# Mutating a nanobody against Plethodontid modulating factor

The target, Plethodontid modulating factor from Mesorhabditis belari (possibly one domain of it): MKRIVSLILTFTIASEVLSIQCWYDRNNAESLSDEAEQVDCACGDHCLFTGDNLTPRSIRICGCVITESGEEHLCQHDEQSIHEAGYFKCCQGDLCNTNL

The starting nanobody: QVQLQESGGGLVAAGGSLRLSCAASGNISGIISMGWYRQAPGKERELVASITSGGSTNYADSVKGRFTISRDNAKNTVYLAMASLKPEDTAVYYCAALYRRRLDDDDDEYAYANYWGQGTQVTVSS

The predicted pose of the binder on its target:
């Protein structure tokens, strides 16, 4: 009897859902605070770093958040912007949202 | 949640004119600036023109004097009037809205991000 070795099984394992990991930190403008967390994002494939030009605080969160009305995608592309009111960076890559 | 719908793209001869429109809908109260970006093949997306909710405008040097951005607040629509079009203006034009969103009940915490349209092709033939 020929022993049949299935070579196809390895391809079916790749169906795992992959989530981006982002910094979650709402306390510090320039560096991660002591309260910073690493979170697996419930949606999206970006991390967000954002803040107001009027205050030294910056916010690090997932680029997509779950609300009562569903997914809200704050990031759609890799990009960064500085505007007179505020700034942001949307980035792909685990924990990429440390700074601009 | 903001949706942006572009229209008005197409094929035009050099020296011609087009007018792009971008209508914003959804929860639009947080939009603080709207504008047009463009991306030609093999190039990075670049700002073309922007207008703030207060009416202040900004233009790329390459389009000054030829393009005019304007806003109709009643329709939540921005327009890009493009005149004296050149082959180098050929690109996909994207509408973008800079949005200021409160994250929680804390009034001190705002996120800034862009909402993007799907893009409209402008082709200027020589």

Residues are numbered sequentially along each chain, not by an antibody scheme. Nothing here has been made or assayed; structures and binding effects alike are computed.

The site consists mostly of target strands, and the nanobody meets it chiefly through its third binding loop, CDR3. The target offers nonpolar surface at Ile59, Leu74 and Phe88, positive charge at Arg26 and Arg57, and negative charge at Asp52, Glu72 and Glu79. Each variant is compared with the working design, the best sequence so far, and its mutations are carried forward only if predicted binding improves.

## Glu109Phe

After Glu109Phe, the binder is predicted to bind more loosely. The glutamate forms a salt bridge with target Arg26 and rests against Ile59. Phenylalanine spreads over more of that surface, but the bridge is gone and binder Leu103 loses touch with target Arg26. Extra packing seems a poor substitute for charge here.

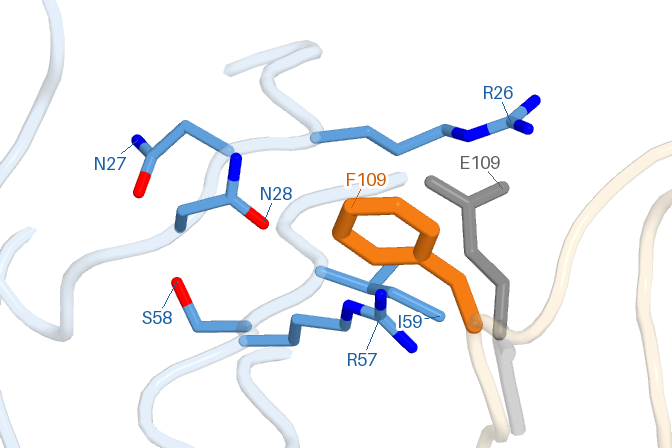
Glu109Phe is shown with the old side chain in gray, the new in orange, and target residues, including Arg26, Arg57 and Ile59, in blue. Throughout, dashed lines are the polar contacts of just the one model drawn; the discussion ignores those that don't recur across predictions.

## Ala113Lys

For Ala113Lys, the prediction is greatly reduced binding. The alanine sits against target Leu74. The variant has no reliably modelled position on the target, so contacts cannot explain the loss.

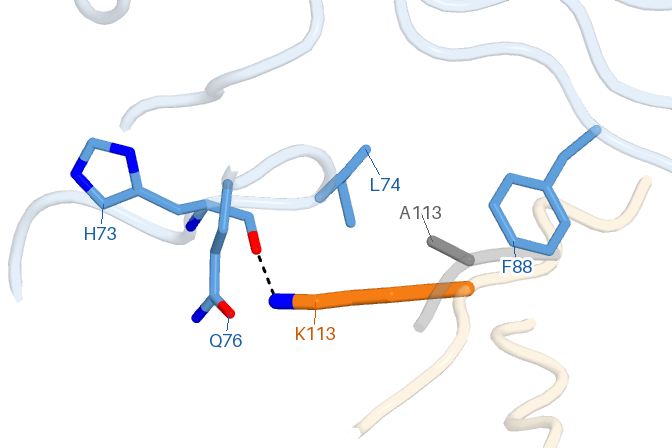
Ala113Lys is shown with target His73, Leu74, Gln76 and Phe88.

## Arg101His

With Arg101His, predicted binding suffers badly. Arginine lies along target Glu72 and pairs with its charge. No dependable complex emerges for histidine, which is shorter and mostly neutral, and probably cannot maintain the salt bridge.

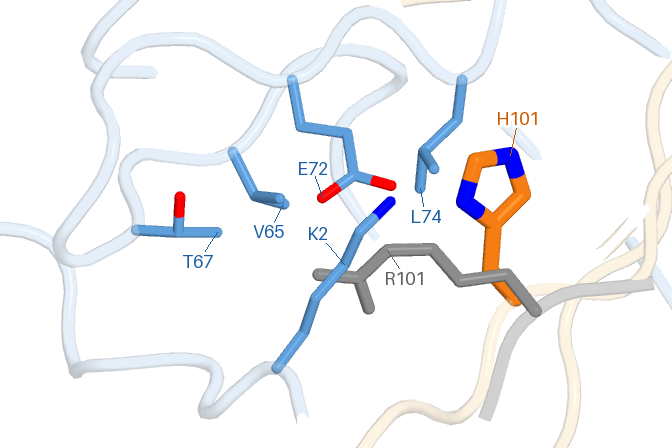
Arg101His is shown with target Val65, Thr67, Glu72 and Leu74.

## Leu98Ile/Tyr112Ala

After Leu98Ile/Tyr112Ala, the binder is expected to bind far more loosely. The leucine contacts target His83 and Phe88. The tyrosine nestles against target Gly51, Asp52, Ala85, Gly86 and Phe88, hydrogen bonding to Asp52 and the Ala85 backbone, while its own backbone bonds to target Thr50.

Alanine removes both ring and hydroxyl, and isoleucine moves a branch toward the backbone. The variant's placement is uncertain, and the two effects cannot be separated.

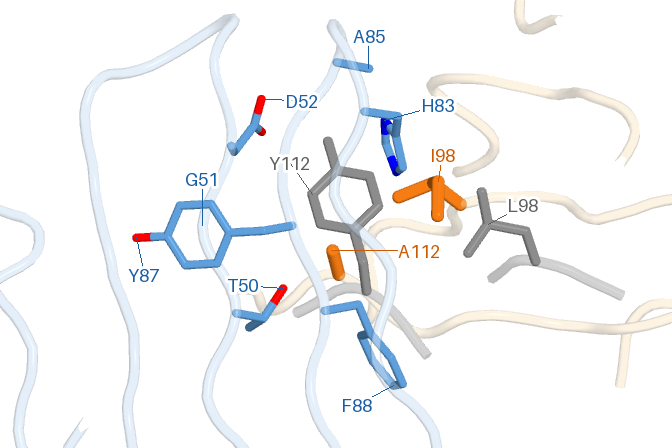
Leu98Ile/Tyr112Ala is shown with target Asp52, His83, Ala85 and Phe88.

## Asp104Trp

Asp104Trp is predicted to reduce binding. The aspartate's salt bridge to target Arg26 gives way to packing against Arg26, Ile59 and Ile61. The binder shifts, and its Gln1, Leu103 and Ala113 lose contacts with target Glu71, Arg26 and Leu74, respectively. Accommodating the large ring apparently costs more than it returns.

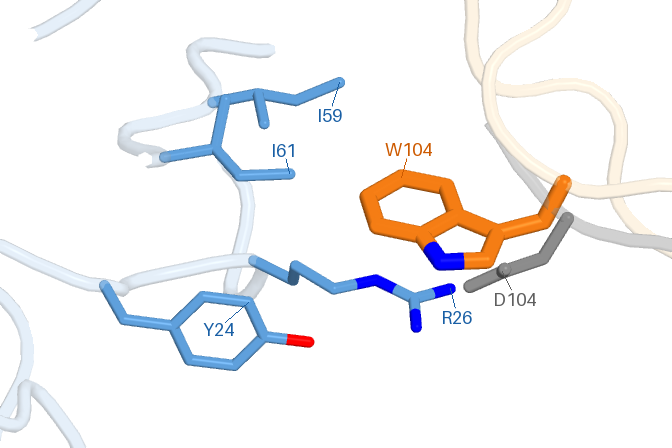
Asp104Trp is shown with target Tyr24, Arg26, Ile59 and Ile61.

## Leu98Thr

With Leu98Thr, modelled binding suffers severely. The variant cannot be placed with confidence, but a smaller, more polar side chain plausibly covers target His83 and Phe88 less well than leucine does.

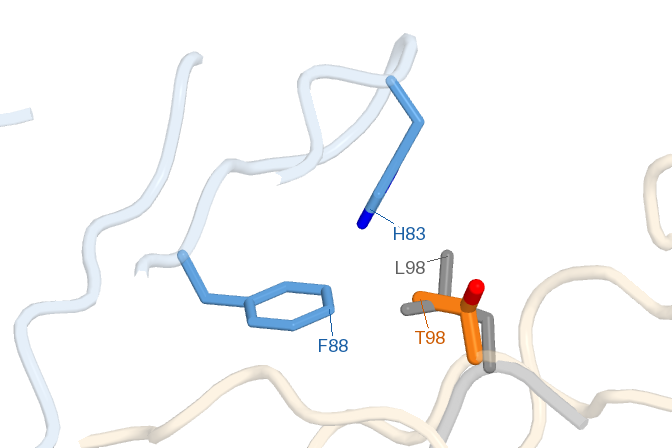
Leu98Thr is shown with target His83 and Phe88.

## Tyr110Glu/Tyr112Gly

After Tyr110Glu/Tyr112Gly, predicted binding is much weaker. Binder Tyr110 only grazes target Thr50, Asp52 and Ile59, whereas binder Tyr112 is extensively engaged. Glycine removes that engaged side chain and adds flexibility, and glutamate may repel target Asp52. No trustworthy arrangement is found, and either mutation could contribute.

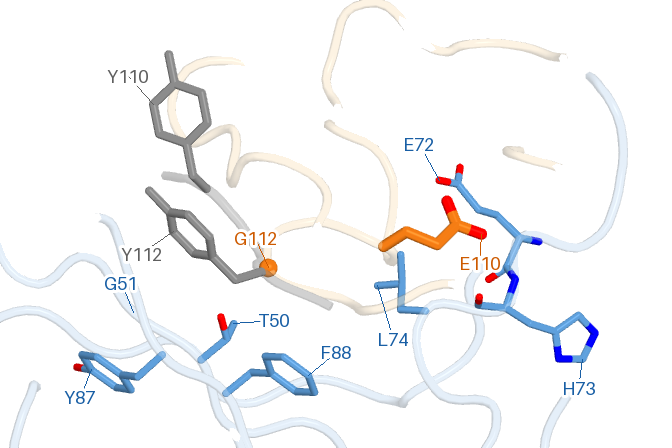
Tyr110Glu/Tyr112Gly is laid onto the earlier design's pose, with target Thr50, Gly51, Tyr87 and Phe88.

## Ile32Asp

For Ile32Asp, the prediction is a large loss of binding. This residue, in the binder's CDR1 loop, merely brushes target His83 and Ala85. Such light contact does not explain the result, and the variant yields no reliable structure to inspect.

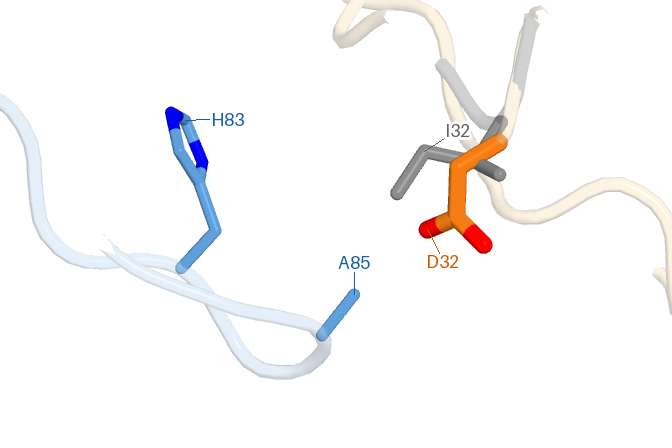
Ile32Asp is shown with target His83 and Ala85.

## Tyr112Thr

With Tyr112Thr, expected binding falls steeply. This variant isolates position 112, although its bound geometry is unresolved. Threonine retains a hydroxyl but probably lacks the reach to bond with target Asp52 and Ala85, and it has no ring to lay against target Phe88.

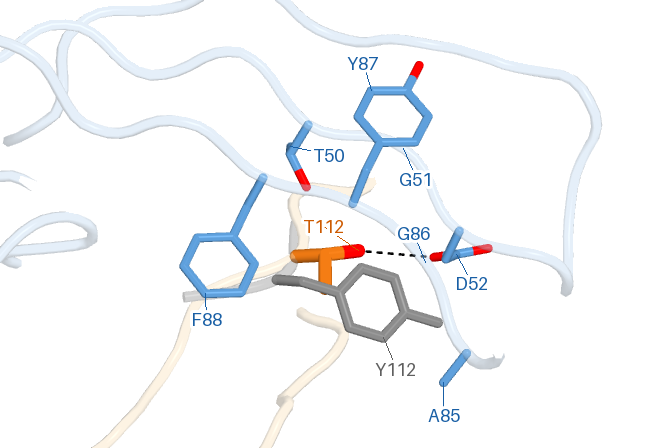
Tyr112Thr is shown with target Thr50, Asp52, Ala85 and Phe88.

## Arg101Ile

After Arg101Ile, the binder is predicted to hold far less tightly. No convincing complex is modelled. Isoleucine offers nonpolar bulk but cannot form arginine's salt bridge to target Glu72, suggesting that bulk alone is insufficient.

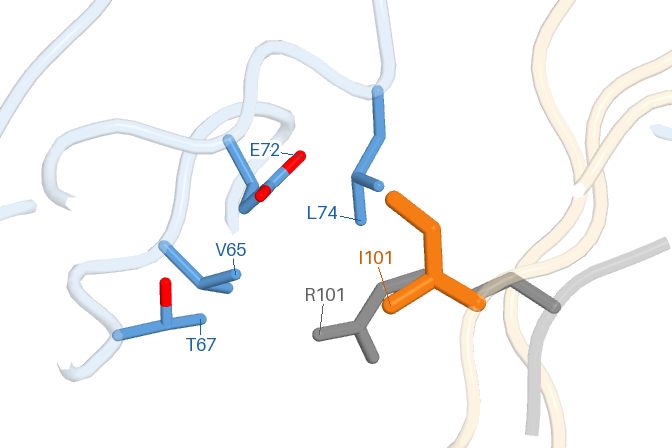
Arg101Ile is shown with target Val65, Thr67, Glu72 and Leu74.

## Arg101Asn

Arg101Asn is predicted to reduce binding sharply. Asparagine is polar but short and uncharged, and the binder's placement is again uncertain. Together with histidine and isoleucine, it suggests that pairing with target Glu72 needs arginine's charge, its length, or both.

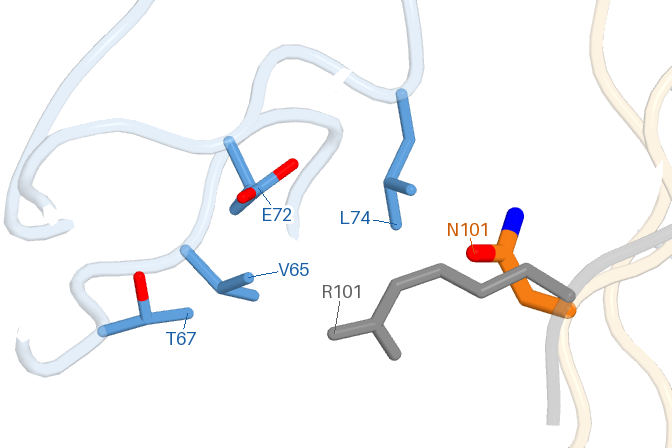
Arg101Asn is shown with target Val65, Thr67, Glu72 and Leu74.

## Leu98Phe

With Leu98Phe, predicted binding improves. Phenylalanine meets the same target residues as leucine, His83 and Phe88. A broad, flat ring may fit these aromatic neighbours better, consistent with the loss seen for small, polar threonine. Phe98 enters the working design.

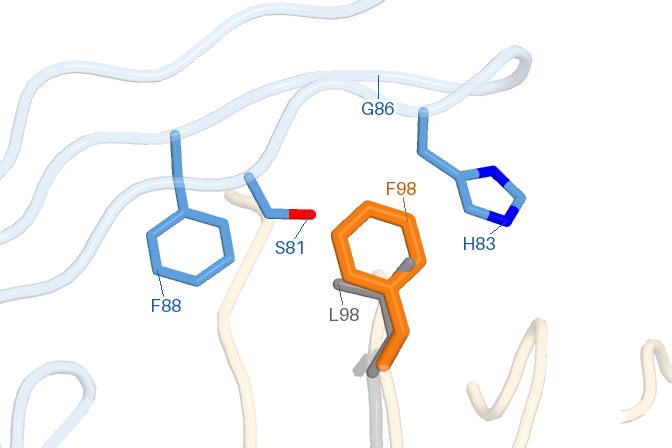
Leu98Phe is shown with target Ser81, His83, Gly86 and Phe88.

## Ala113Lys

After Ala113Lys, now alongside Phe98, the binder is predicted to bind more tightly. Here alanine only skims target Leu74 and Phe88, while lysine hydrogen bonds to the backbone of target His73. Binder Asn114 gains a hydrogen bond to target Ser81. In exchange, binder Gln1 and Arg101 stop packing against target Glu72, and binder Asp104 loses its bridge to target Arg26.

The same mutation is strongly unfavorable with Leu98 in the binder, so a substitution's value can depend on its background. Lys113 is carried forward.

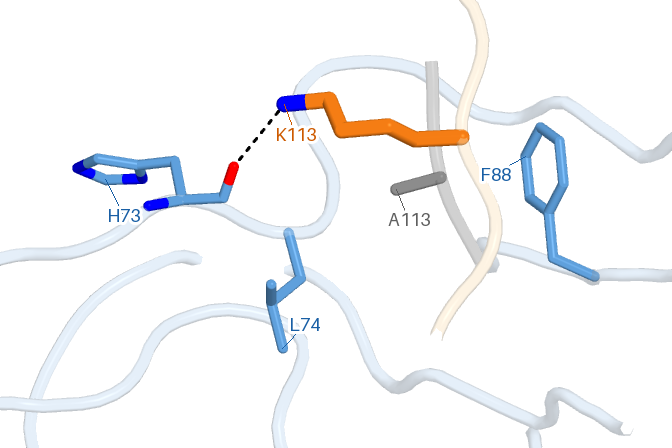
Ala113Lys is shown with target His73, Leu74 and Phe88.

## Glu109Ala

For Glu109Ala, the prediction is reduced binding. In the working design, the glutamate bridges target Arg26 and Arg57, which alanine scarcely reaches. Binder Asp104 and Asp107 take up bridges to those respective arginines, and binder Arg101 regains packing with target Glu72, yet these apparently fail to compensate. Glu109 stays.

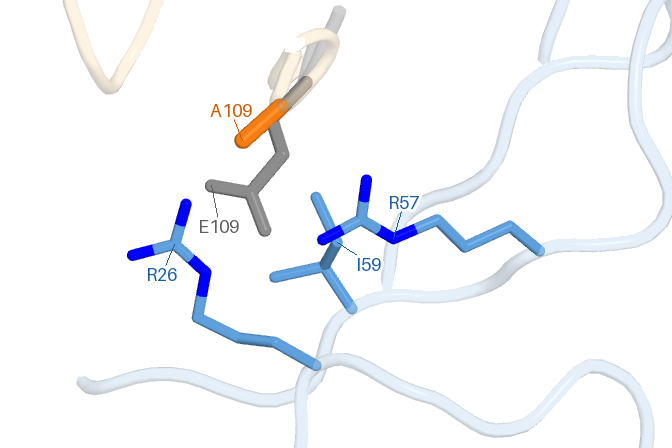
Glu109Ala is shown with target Arg26, Arg57 and Ile59.

## Glu109Gln/Tyr112Asn

With Glu109Gln/Tyr112Asn, computed binding suffers greatly. Glutamine touches target Arg26 but forms no salt bridges. Asparagine hydrogen bonds to target Thr50 and Asp52 but loses tyrosine's contacts with target Ala85, Gly86 and Phe88. The binder shifts, bringing its Ile32 against target Asp52 and its Phe98 against target Ala85. Lost charge and lost aromatic packing may both matter.

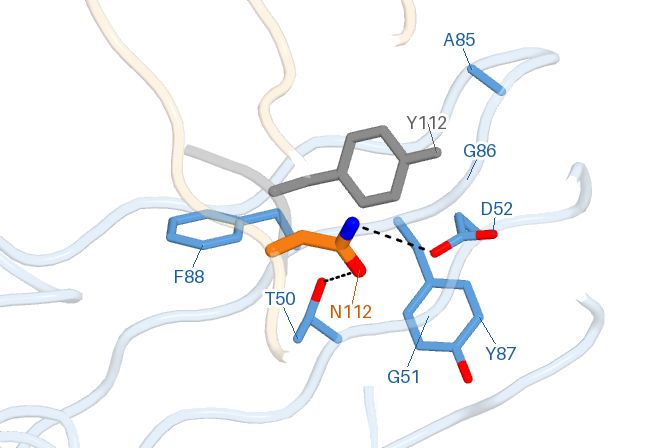
Tyr112Asn is shown with target Thr50, Asp52, Ala85 and Phe88.

## Ala111Val/Lys113Phe

After Ala111Val/Lys113Phe, the binder is expected to bind more tightly. Alanine makes only marginal contact with target Leu48 and Thr50, whereas valine fits against target Thr50 and Ile59. Phenylalanine trades lysine's hydrogen bond to target His73 for nonpolar contact with target Leu74.

Binder Arg101 regains packing with target Glu72, and binder Leu103 and Asp104 engage target Arg26, although binder Asn114 loses its bond to target Ser81. Better nonpolar coverage is a plausible cause, but neither mutation can be credited alone. Both are kept.

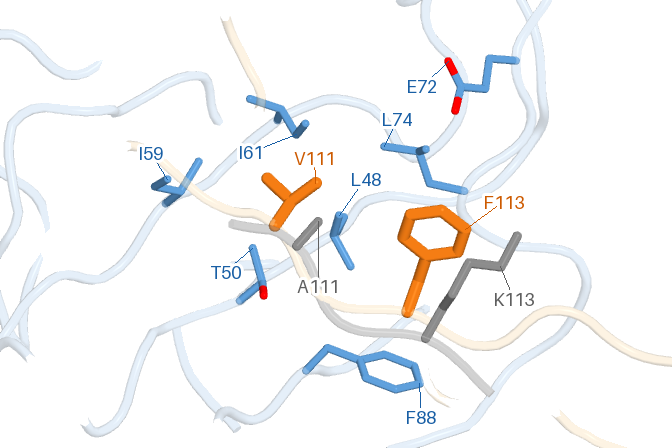
Ala111Val/Lys113Phe is shown with target Thr50, Ile59, Leu74 and Phe88.

## What the target wants from a binder

The best design overall is Leu98Phe/Ala111Val/Ala113Phe, predicted to bind far better than the start through a confidently modelled interface.

Its sequence: QVQLQESGGGLVAAGGSLRLSCAASGNISGIISMGWYRQAPGKERELVASITSGGSTNYADSVKGRFTISRDNAKNTVYLAMASLKPEDTAVYYCAAFYRRRLDDDDDEYVYFNYWGQGTQVTVSS

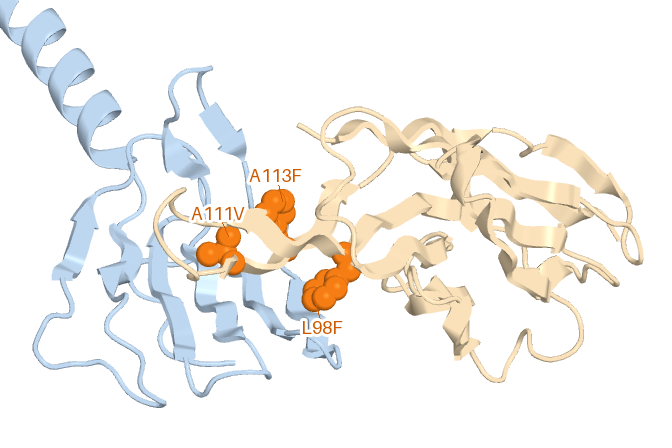
The final complex shows the target in pale blue, the binder in pale orange, and side chains that differ from the start as orange spheres.

The predictions favor aromatic binder residues around target Phe88: phenylalanine at 98, and tyrosine at 112, which also hydrogen bonds to target Asp52 and Ala85. They favor matched charges, with binder Arg101 facing target Glu72, binder Asp104 facing target Arg26, and binder Glu109 facing target Arg26 and Arg57. Binder Val111 and Phe113 are favored as a pair, covering target Thr50, Ile59 and Leu74. Binder Asn114 and Trp116 hydrogen bond to target Glu79, though no variant tests them.

The predictions disfavor smaller side chains at binder positions 98 and 112, aspartate at 32, and neutral replacements for the paired charges, even bulky ones that add packing. Position 113 depends on context, so a mutation rejected there deserves another look once the surrounding interface changes.